An antibody Fv against a MarR-type helix-turn-helix protein from Haladaptatus

The starting design was an antibody Fv, a VH and a VL domain, seated mainly on a helical face of an HTH marR-type domain-containing protein from Haladaptatus. The target sequence may represent just one domain of that protein.

Target: MLPRNSNRTVSLTDVDKEILEILRSGRATQSYIVDETGRSRQYVHNRLGILTAAGYLENIHTKTALYELVGDPLANEENGG

Starting design: VH: QVQLQQSGPGLVKPSGTLSLTCAVSGASVSDPYFWSWVRQSPGRGLEWIGGIDDREETHYSPSLKSRVTMSVDQPKNQFSLHLTSVTAADTAVYYCARLDVGSTYWGQGTLVTVSS VL: DIQLTQSPSSLSVSVGDRVTITCRASQAILDFLAWYQQKPGKAPKLLLYAASFLASGVPSRFSGSGSGTDFTLTISSLQPEDFATYYCQHYDDYSFFGGGTKVEIK

Folding the sequences together gives this model.
């Protein structure tokens, strides 16, 4: 389900695309995503927050920051519009 | 619900060290979030001082980093600020905060006066 | 270092007015931009994040736009409770606040 504050102006960064690719393979923690992308923890945390607010991700376990892809904006390359 | 409660002295002598502590309830400093200090003076508005995470990794404002230390006390569920070599320019209201994307939680604020 | 320049520094307005506040970053910051409202004696309150997303509980008369370097906060019809100081913030590994915009009763 898309968020109430759906924002079609959210531009996907290269890191966002990496995050989405990781999550297409399954759930991942924030720490795993940090390790795989090589970006700082703060940067990844902020991108995960924005992607979640856009309705693409869900944090399904807050103590571990476990994320799941729930709406892929790049599916068929028109979903992010 | 997340609550932040500040403690520490409100008066510090010039060249001394400003020390403040923030007690967290409704969340854990061990959770994968970032814990910040922000200050505000009448002449300069809001100024982010720095942040520390659950792994104790820190980022400090470039203008303050030579004088700033932050720490986490996981058993007490607290995080702290130390600012050394203070002058009158450091007189401000100091806030602790958790500044998440989409959600922020703030302490009550502590006026710290640097005066002889 | 990123500098955020807010305009104007103050406004004198009436209830019902449309209010527009701008924030310009010294370099491109994507959508890593938040807006805060602060009333005297209180901590700042988050209004908007990611340039345009409303924080929970914030009235829909608040809106935000922009990306890159130029950002705008708009209050479509000012209410009595909206007299306050407004700050933009860039957030990344480091954080920077704008200088603030005081919105006062005319």
């Amino acid at each position: 389900m898309l968020p109430r504050n759906s924002n079609r102006t959210v531009s996907l960064t290269d890191v966002d695309k990496e995050i989405l690719e990781i999550l297409r393979s399954g759930r991942a923690t924030q720490s795993y995503i940090v390790d795989e992308t090589g970006r700082s923890r703060q940067y990844v945390h902020n991108r995960l927050g924005i992607l979640t607010a856009a309705g693409y991700l869900e944090n399904i376990h807050t103590k571990t920051a476990l994320y799941e892809l729930v709406g892929d904006p790049l599916a068929n390359e028109e979903n992010g519009g | 619900q997340v609550q932040l409660q500040q403690s520490g002295p409100g008066l510090v002598k010039p060249s001394g060290t400003l020390s403040l502590t923030c007690a967290v309830s409704g969340a854990s400093v061990s959770d994968p979030y970032f814990w910040s200090w922000v200050r505000q003076s009448p002449g300069r508005g809001l100024e982010w001082i720095g942040g520390i995470d659950d792994r104790e990794e820190t980022h400090y404002s470039p203008s303050l980093k030579s004088r700033v230390t932050m720490s986490v006390d996981q058993p007490k569920n607290q995080f702290s600020l130390h600012l050394t070599s203070v002058t009158a320019a450091d007189t401000a209201v100091y806030y602790c905060a958790r500044l998440d994307v989409g959600s922020t939680y703030w302490g009550q604020g502590t006026l710290v006066t640097v005066s002889s | 270092d990123i500098q955020l320049t807010q305009s104007p520094s103050s406004l004198s307005v009436s209830v019902g007015d449309r209010v527009t506040i701008t924030c310009r970053a010294s370099q491109a910051i994507l959508d890593f931009l938040a807006w805060y409202q602060q009333k005297p004696g209180k901590a700042p309150k988050l209004l908007l994040y990611a340039a345009s997303f409303l924080a929970s509980g914030v009235p829909s008369r608040f809106s935000g736009s922009g990306s890159g370097t130029d950002f705008t906060l708009t209050i479509s019809s000012l209410q009595p409770e909206d007299f306050a100081t407004y700050y933009c913030q860039h957030y990344d590994d480091y954080s920077f606040f704008g200088g603030g915009t005081k919105v006062e009763i005319k």

Residues are numbered sequentially along each chain, without an antibody numbering scheme. Binder residues carry the label VH or VL, and unlabelled ones belong to the target. No experiment stands behind these structures or binding outcomes; all are predictions.

At one end of the site, VH Asp53 and VH Asp54 formed salt bridges with Arg41, while VH Tyr33 and VH Phe34 lay against His45. In the middle, VH Val101 rested on Asn46, Gly49 and Ile50, and VL Asp31 paired with Arg47. At the other end, VL Phe53 covered a mostly nonpolar patch around Val10, Ala53 and Ala54. Each round mutated the reference, meaning the best design so far, and was judged against it.

Round 1 put histidine in place of VH Tyr33, and predicted binding stayed put. The tyrosine in CDR-H1 had leaned on His45, whereas the smaller histidine only grazed it. Elsewhere, the backbone of VL Asp92 gained a hydrogen bond to Gln42. Either the tyrosine's contact was worth little or the new bond made up for it. The starting design remained the reference.

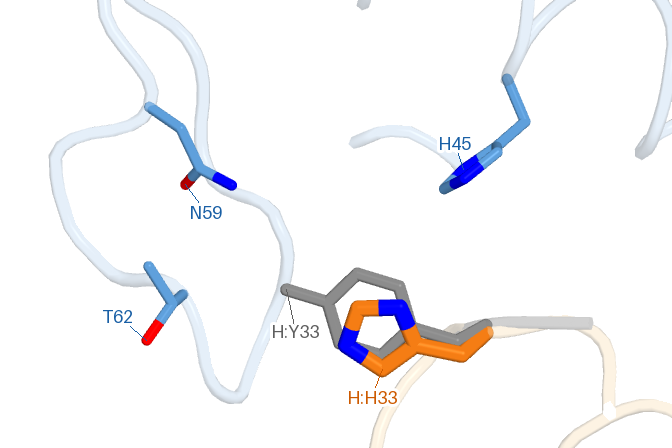
Histidine in place of VH Tyr33 near His45, Asn59 and Thr62, with the old side chain gray, the new one orange and target residues blue. Here and below, any dashes link polar atoms that lie close in one sampled model; only those that persist from model to model count as bonds in the text.

Round 2 put leucine in place of VL Phe53, and the modelled interaction with the target suffered. The phenylalanine in CDR-L2 had spread across Asn5, Val10, Ala53 and Ala54, but leucine settled against Arg8 instead. Both side chains are hydrophobic, so the difference probably lay in shape: a broad ring can cover small alanine side chains that a shorter, branched one misses. Phenylalanine stayed.

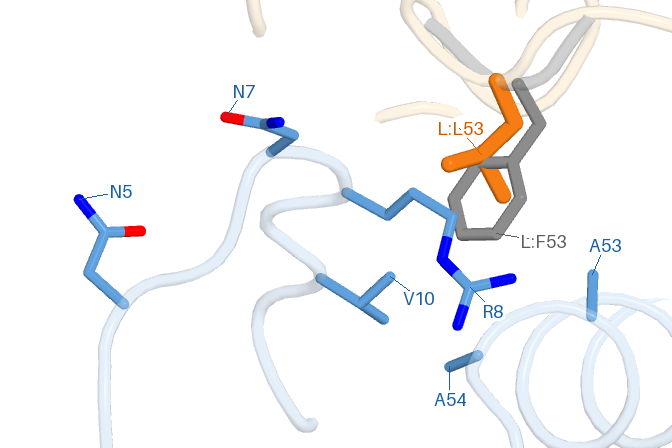
Leucine in place of VL Phe53, with Asn5, Arg8, Val10, Ala53 and Ala54.

Round 3 combined tyrosine in place of VH Arg55 with glutamate in place of VL Leu30. Predicted binding by this variant surpassed that of the reference. In CDR-H2, the arginine had hydrogen-bonded to Ser31 and lain along Arg41, bringing like charges close together. Tyrosine preserved both contacts without the positive charge. In CDR-L1, the leucine had hardly reached Thr13 and Tyr43, whereas glutamate sat against Tyr43 and hydrogen-bonded to it. Relief of repulsion and a new polar contact were both plausible gains, but this round could not separate them. Both mutations entered the reference.

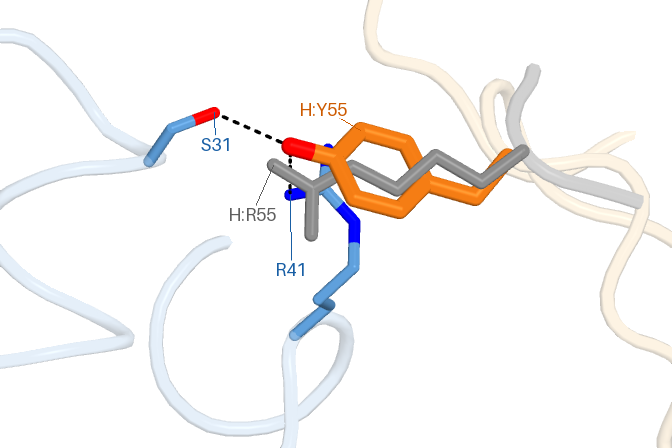
Tyrosine in place of VH Arg55, with Ser31 and Arg41.

Round 4 put methionine in place of VH Asp53. With it, the binder was predicted to grip the target far worse. Methionine lay against Arg41 and His45 but could not replace the aspartate's salt bridge to Arg41. The rest of CDR-H2 changed partners too: VH Glu56 picked up a salt bridge to Arg41 and VH Glu57 a hydrogen bond to its backbone, while VH Tyr55 lost its hold on Ser31 and Arg41. The aspartate may therefore have helped position the loop as well as supplying charge. The mutation was dropped.

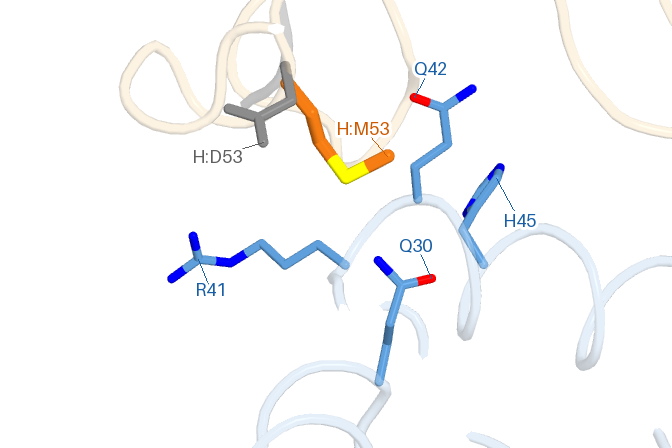
Methionine in place of VH Asp53, with Gln30, Arg41, Gln42 and His45.

Round 5 put leucine in place of VL Tyr49, and computed binding strength seemed lower than for the reference. This framework tyrosine, just ahead of CDR-L2, had rested on Ala53. Leucine contacted Ile50 instead, a residue already covered by VL Ala50 and VH Val101. The longer aromatic side chain probably mattered for its reach to Ala53, and it was retained.

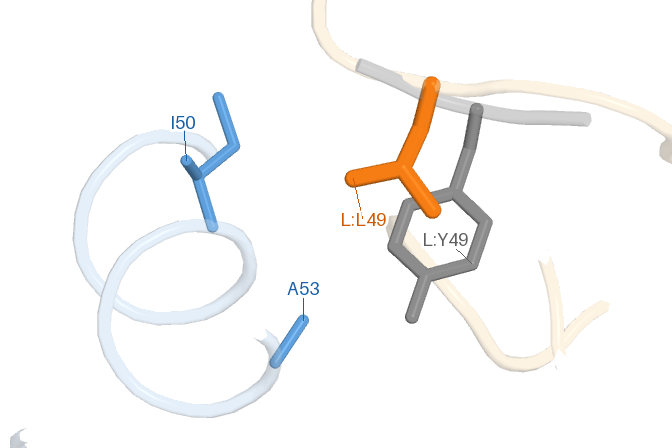
Leucine in place of VL Tyr49, with Ile50 and Ala53.

Round 6 paired glycine in place of VH Tyr55 with histidine in place of VH Asp100, and predicted binding went down. Glycine, having no side chain, gave up the hydrogen bond to Ser31 and nearly all contact with Arg41. In CDR-H3, histidine touched and hydrogen-bonded to His45 just as the aspartate had, and the backbone of VL Tyr91 gained a hydrogen bond to Asn46. The lost contacts pointed toward the glycine, though removing the aspartate's charge could also have contributed. Neither mutation was kept.

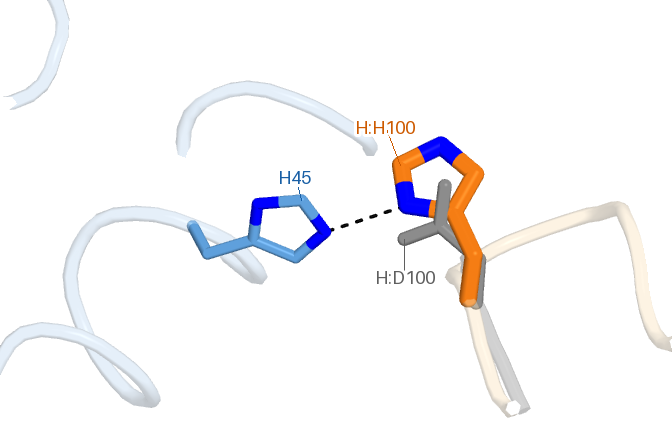
Histidine in place of VH Asp100, with His45.

Round 7 combined glutamate in place of VH Asp53 with isoleucine in place of VH Tyr55. The predicted interaction suffered badly. The original residues had supplied a salt bridge to Arg41, a ring alongside it and a hydrogen bond to Ser31. The variant could not be placed reliably on the target, so its contacts were unknown. Glutamate keeps the charge but extends it farther, and isoleucine has no side-chain group for hydrogen bonding. Either could have unsettled the loop, and both were discarded.

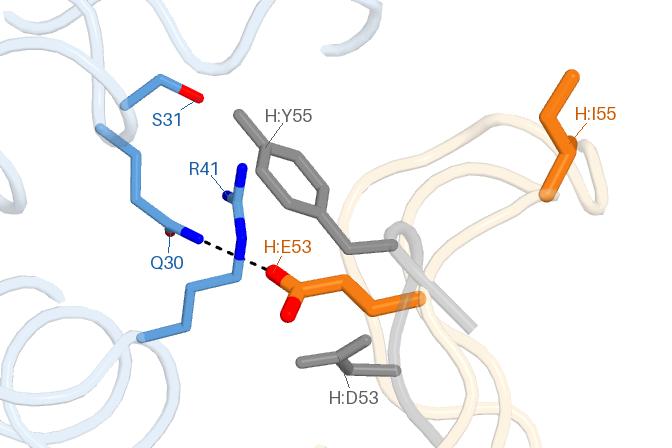
Glutamate in place of VH Asp53 and isoleucine in place of VH Tyr55, with Gln30, Ser31 and Arg41.

Round 8 put isoleucine in place of VH Val101, and modelled binding resembled that of the reference. Valine had sat on Asn46, Gly49 and Ile50, where the glycine leaves room for a close approach to the helix. Isoleucine kept Asn46 and Gly49 but lost Ile50. Meanwhile VL Tyr91 shifted its packing from Asn46 to Gln42 and made a backbone hydrogen bond to Asn46. The extra carbon apparently traded contacts without net gain, so valine stayed.

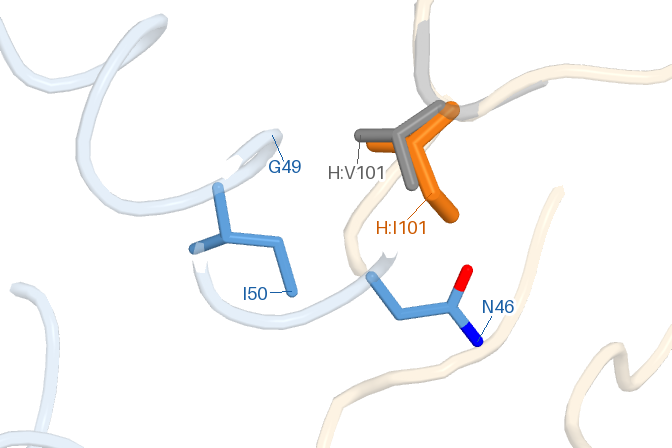
Isoleucine in place of VH Val101, with Asn46, Gly49 and Ile50.

Round 9 put serine in place of VH Asp100. With it, the binder was expected to grip the target about the same. Serine lay less snugly against His45 but kept the hydrogen bond, and the backbone of VL Tyr91 again bonded to Asn46. This suggested that a negative charge was dispensable here if a small polar group remained. The reference was unchanged.

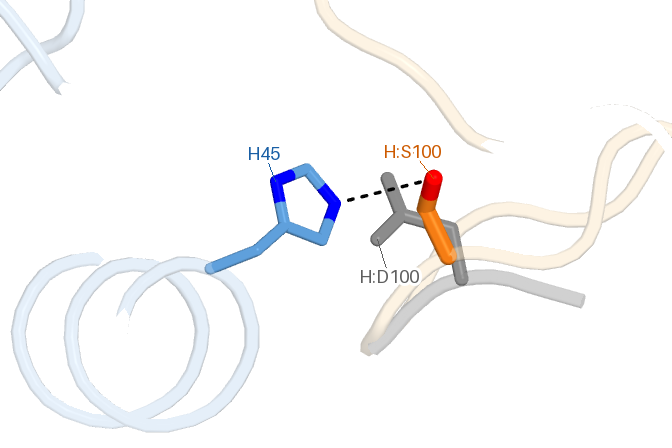
Serine in place of VH Asp100, with His45.

Round 10 put alanine in place of VH Asp100, and predicted binding strength seemed lower than for the reference. Alanine merely brushed His45 and could not hydrogen-bond to it, although the VL Tyr91 backbone bond to Asn46 appeared here as well. Serine and alanine differ only by a hydroxyl, so together they made a good case that the hydrogen bond to His45 was what this position contributed. Aspartate was retained.

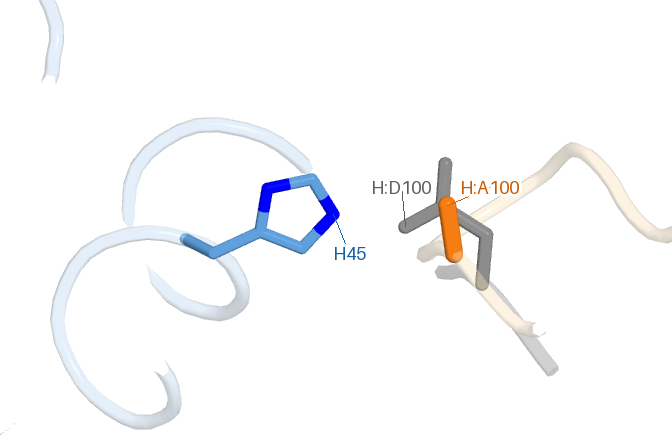
Alanine in place of VH Asp100, with His45.

Round 11 put threonine in place of VL Asp92, and computed binding held steady. Both side chains in this CDR-L3 position only skimmed Gln42, Tyr43 and Asn46, so there was probably little to lose or gain. The VL Tyr91 backbone bond to Asn46 turned up once more, but it had yet to accompany any predicted improvement. The mutation was not carried forward.

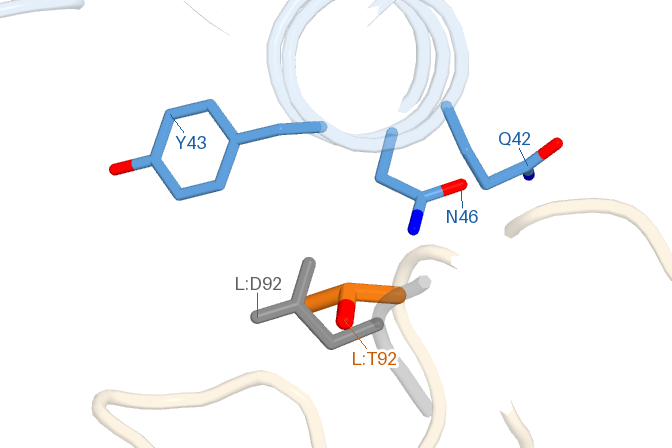
Threonine in place of VL Asp92, with Gln42, Tyr43 and Asn46.

Round 12 put tryptophan in place of VL Asp31, and the modelled interaction suffered severely. The salt bridge to Arg47 vanished, and the large ring lay against Val10. VL Glu30 also lost its hydrogen bond to Tyr43, and VL Ala50 came away from Ile50. VL Asp92 gained contact with Tyr43 and a backbone hydrogen bond to Asn46, evidently too little to compensate. Tryptophan seemed both to remove a charge partner and to disturb its neighbours, and it was dropped.

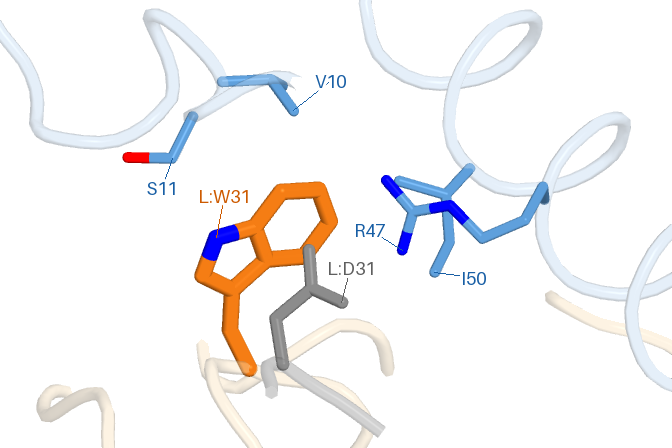
Tryptophan in place of VL Asp31, with Val10, Ser11, Arg47 and Ile50.

Round 13 put tyrosine in place of VH Phe34, and predicted binding surpassed that of the reference. In the reference, this CDR-H1 ring rested on Gln42, and the tyrosine did the same. An added hydroxyl might suit the polar surroundings of a glutamine, but no new hydrogen bond appeared, and the contacts did not explain the gain. The variant became the reference.

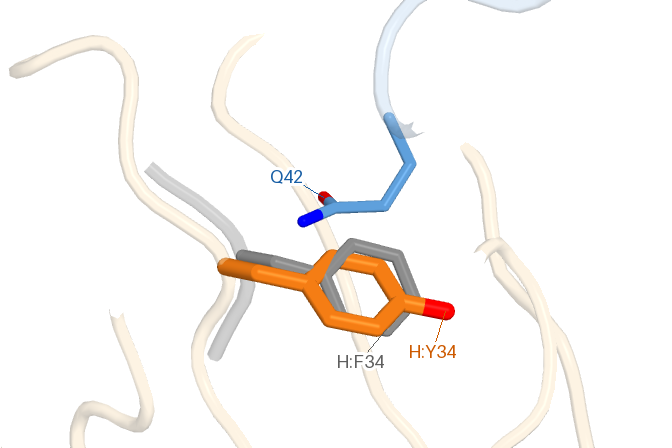
Tyrosine in place of VH Phe34, with Gln42.

Round 14 put glutamine in place of VL Asp31. With it, the binder was predicted to grip the target worse. The salt bridge to Arg47 gave way to glancing contacts with Val10, Ser11 and Ile50, and the backbone of VH Pro32 lost a hydrogen bond to His45. Glutamine is polar and much smaller than tryptophan, so bulk alone was unlikely to explain both losses at this position. The shared feature was the missing negative charge opposite Arg47. Aspartate stayed.

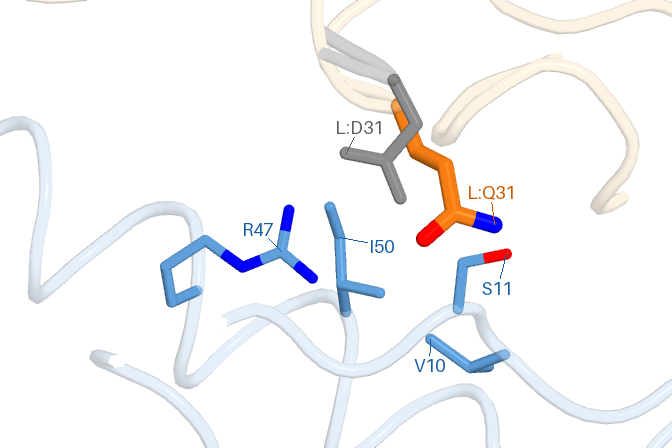
Glutamine in place of VL Asp31, with Val10, Ser11, Arg47 and Ile50.

Round 15 again put leucine in place of VL Phe53, now in the updated reference, and modelled binding strength seemed lower. The ring had covered Arg8, Val10, Ala53 and Ala54, while leucine kept only Arg8. A new hydrogen bond from the VL Ser52 backbone to Arg8 did not make up the difference. The same result in two backgrounds supported the value of covering the nonpolar patch, and phenylalanine remained.

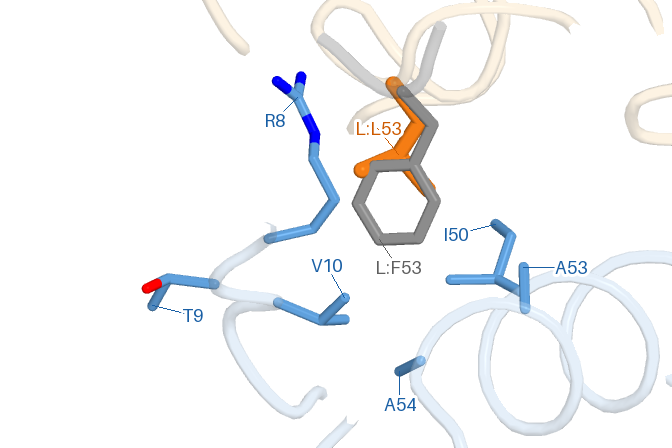
Leucine in place of VL Phe53, with Arg8, Val10, Ile50, Ala53 and Ala54.

Round 16 put leucine in place of VL Phe32, and predicted binding went up. The phenylalanine in CDR-L1 had touched Tyr43, Asn46, Arg47 and Ile50, whereas leucine rested on Tyr43 alone. Lost contact does not by itself explain a gain. One possibility was that the ring had crowded Arg47, and that a smaller side chain let the neighbouring acidic residues engage it more easily. The leucine was carried into the reference.

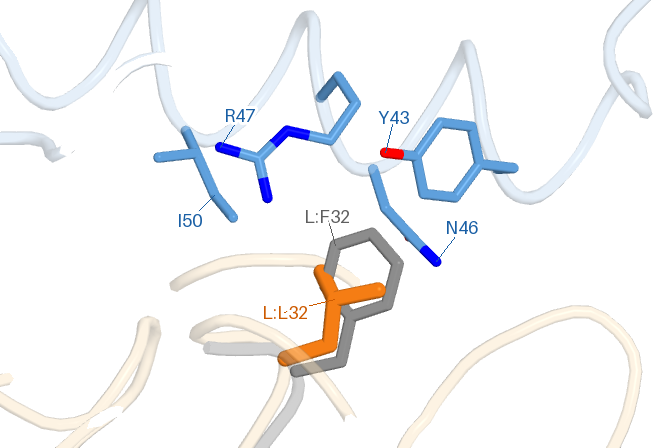
Leucine in place of VL Phe32, with Tyr43, Asn46, Arg47 and Ile50.

Round 17 put isoleucine in place of VL Glu30, and the computed interaction suffered. By this stage the glutamate formed a salt bridge with Arg47 besides lying against Tyr43 and hydrogen-bonding to it. Isoleucine lost all of this and only grazed Thr13, much like the original leucine. The VH Pro32 backbone bond to His45 also disappeared. This single mutation supported a role for the glutamate itself, without settling its share of the round 3 gain. Glutamate was kept.

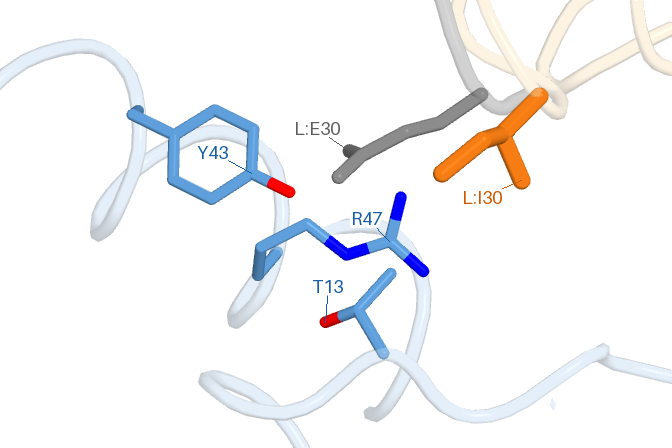
Isoleucine in place of VL Glu30, with Thr13, Tyr43 and Arg47.

The best design overall was the one from round 16. It carried tyrosine in place of VH Phe34, tyrosine in place of VH Arg55, glutamate in place of VL Leu30 and leucine in place of VL Phe32. It was predicted to bind far better than the starting design, with a confidently modelled interface.

Final design: VH: QVQLQQSGPGLVKPSGTLSLTCAVSGASVSDPYYWSWVRQSPGRGLEWIGGIDDYEETHYSPSLKSRVTMSVDQPKNQFSLHLTSVTAADTAVYYCARLDVGSTYWGQGTLVTVSS VL: DIQLTQSPSSLSVSVGDRVTITCRASQAIEDLLAWYQQKPGKAPKLLLYAASFLASGVPSRFSGSGSGTDFTLTISSLQPEDFATYYCQHYDDYSFFGGGTKVEIK

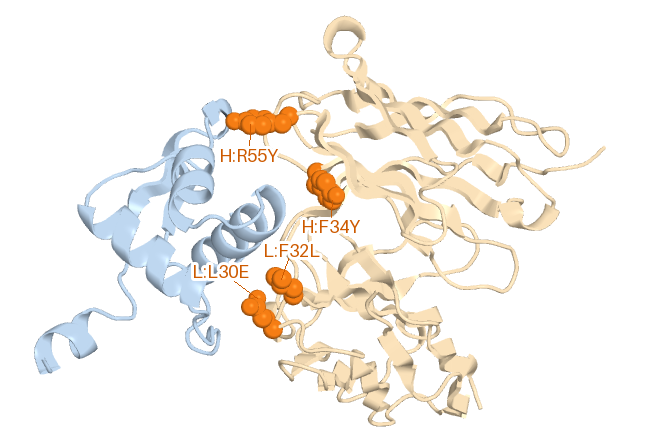
The whole final complex, with the target pale blue, the binder pale orange and the side chains that differ from the start as orange spheres.

For this target, the predictions favored acidic side chains facing its arginines. Arg47 was best served by VL Glu30 and VL Asp31, with the glutamate also bonding to Tyr43. Around Arg41, they favored aspartates at VH 53 and 54 and tyrosine at VH 55, which reached Ser31 without adding positive charge. VH Asp54, never mutated, held the salt bridge in the final model, but both variants lacking VH Asp53 fared far worse. His45 called for a small hydrogen-bonding partner at VH 100, either aspartate or serine.

The predictions also favored aromatic rings at VL 49 and VL 53 over the patch around Ala53, tyrosine at VH 34 against Gln42, and valine or isoleucine at VH 101 over Gly49. At VL 32, leucine was preferred to phenylalanine despite touching less. VH 33 and VL 92 tolerated the substitutions tried. The changes to avoid were neutral or bulky replacements for the acids facing Arg47, disruption of the loop around Arg41, loss of the hydrogen bond to His45, and leucine in place of the rings covering Ala53.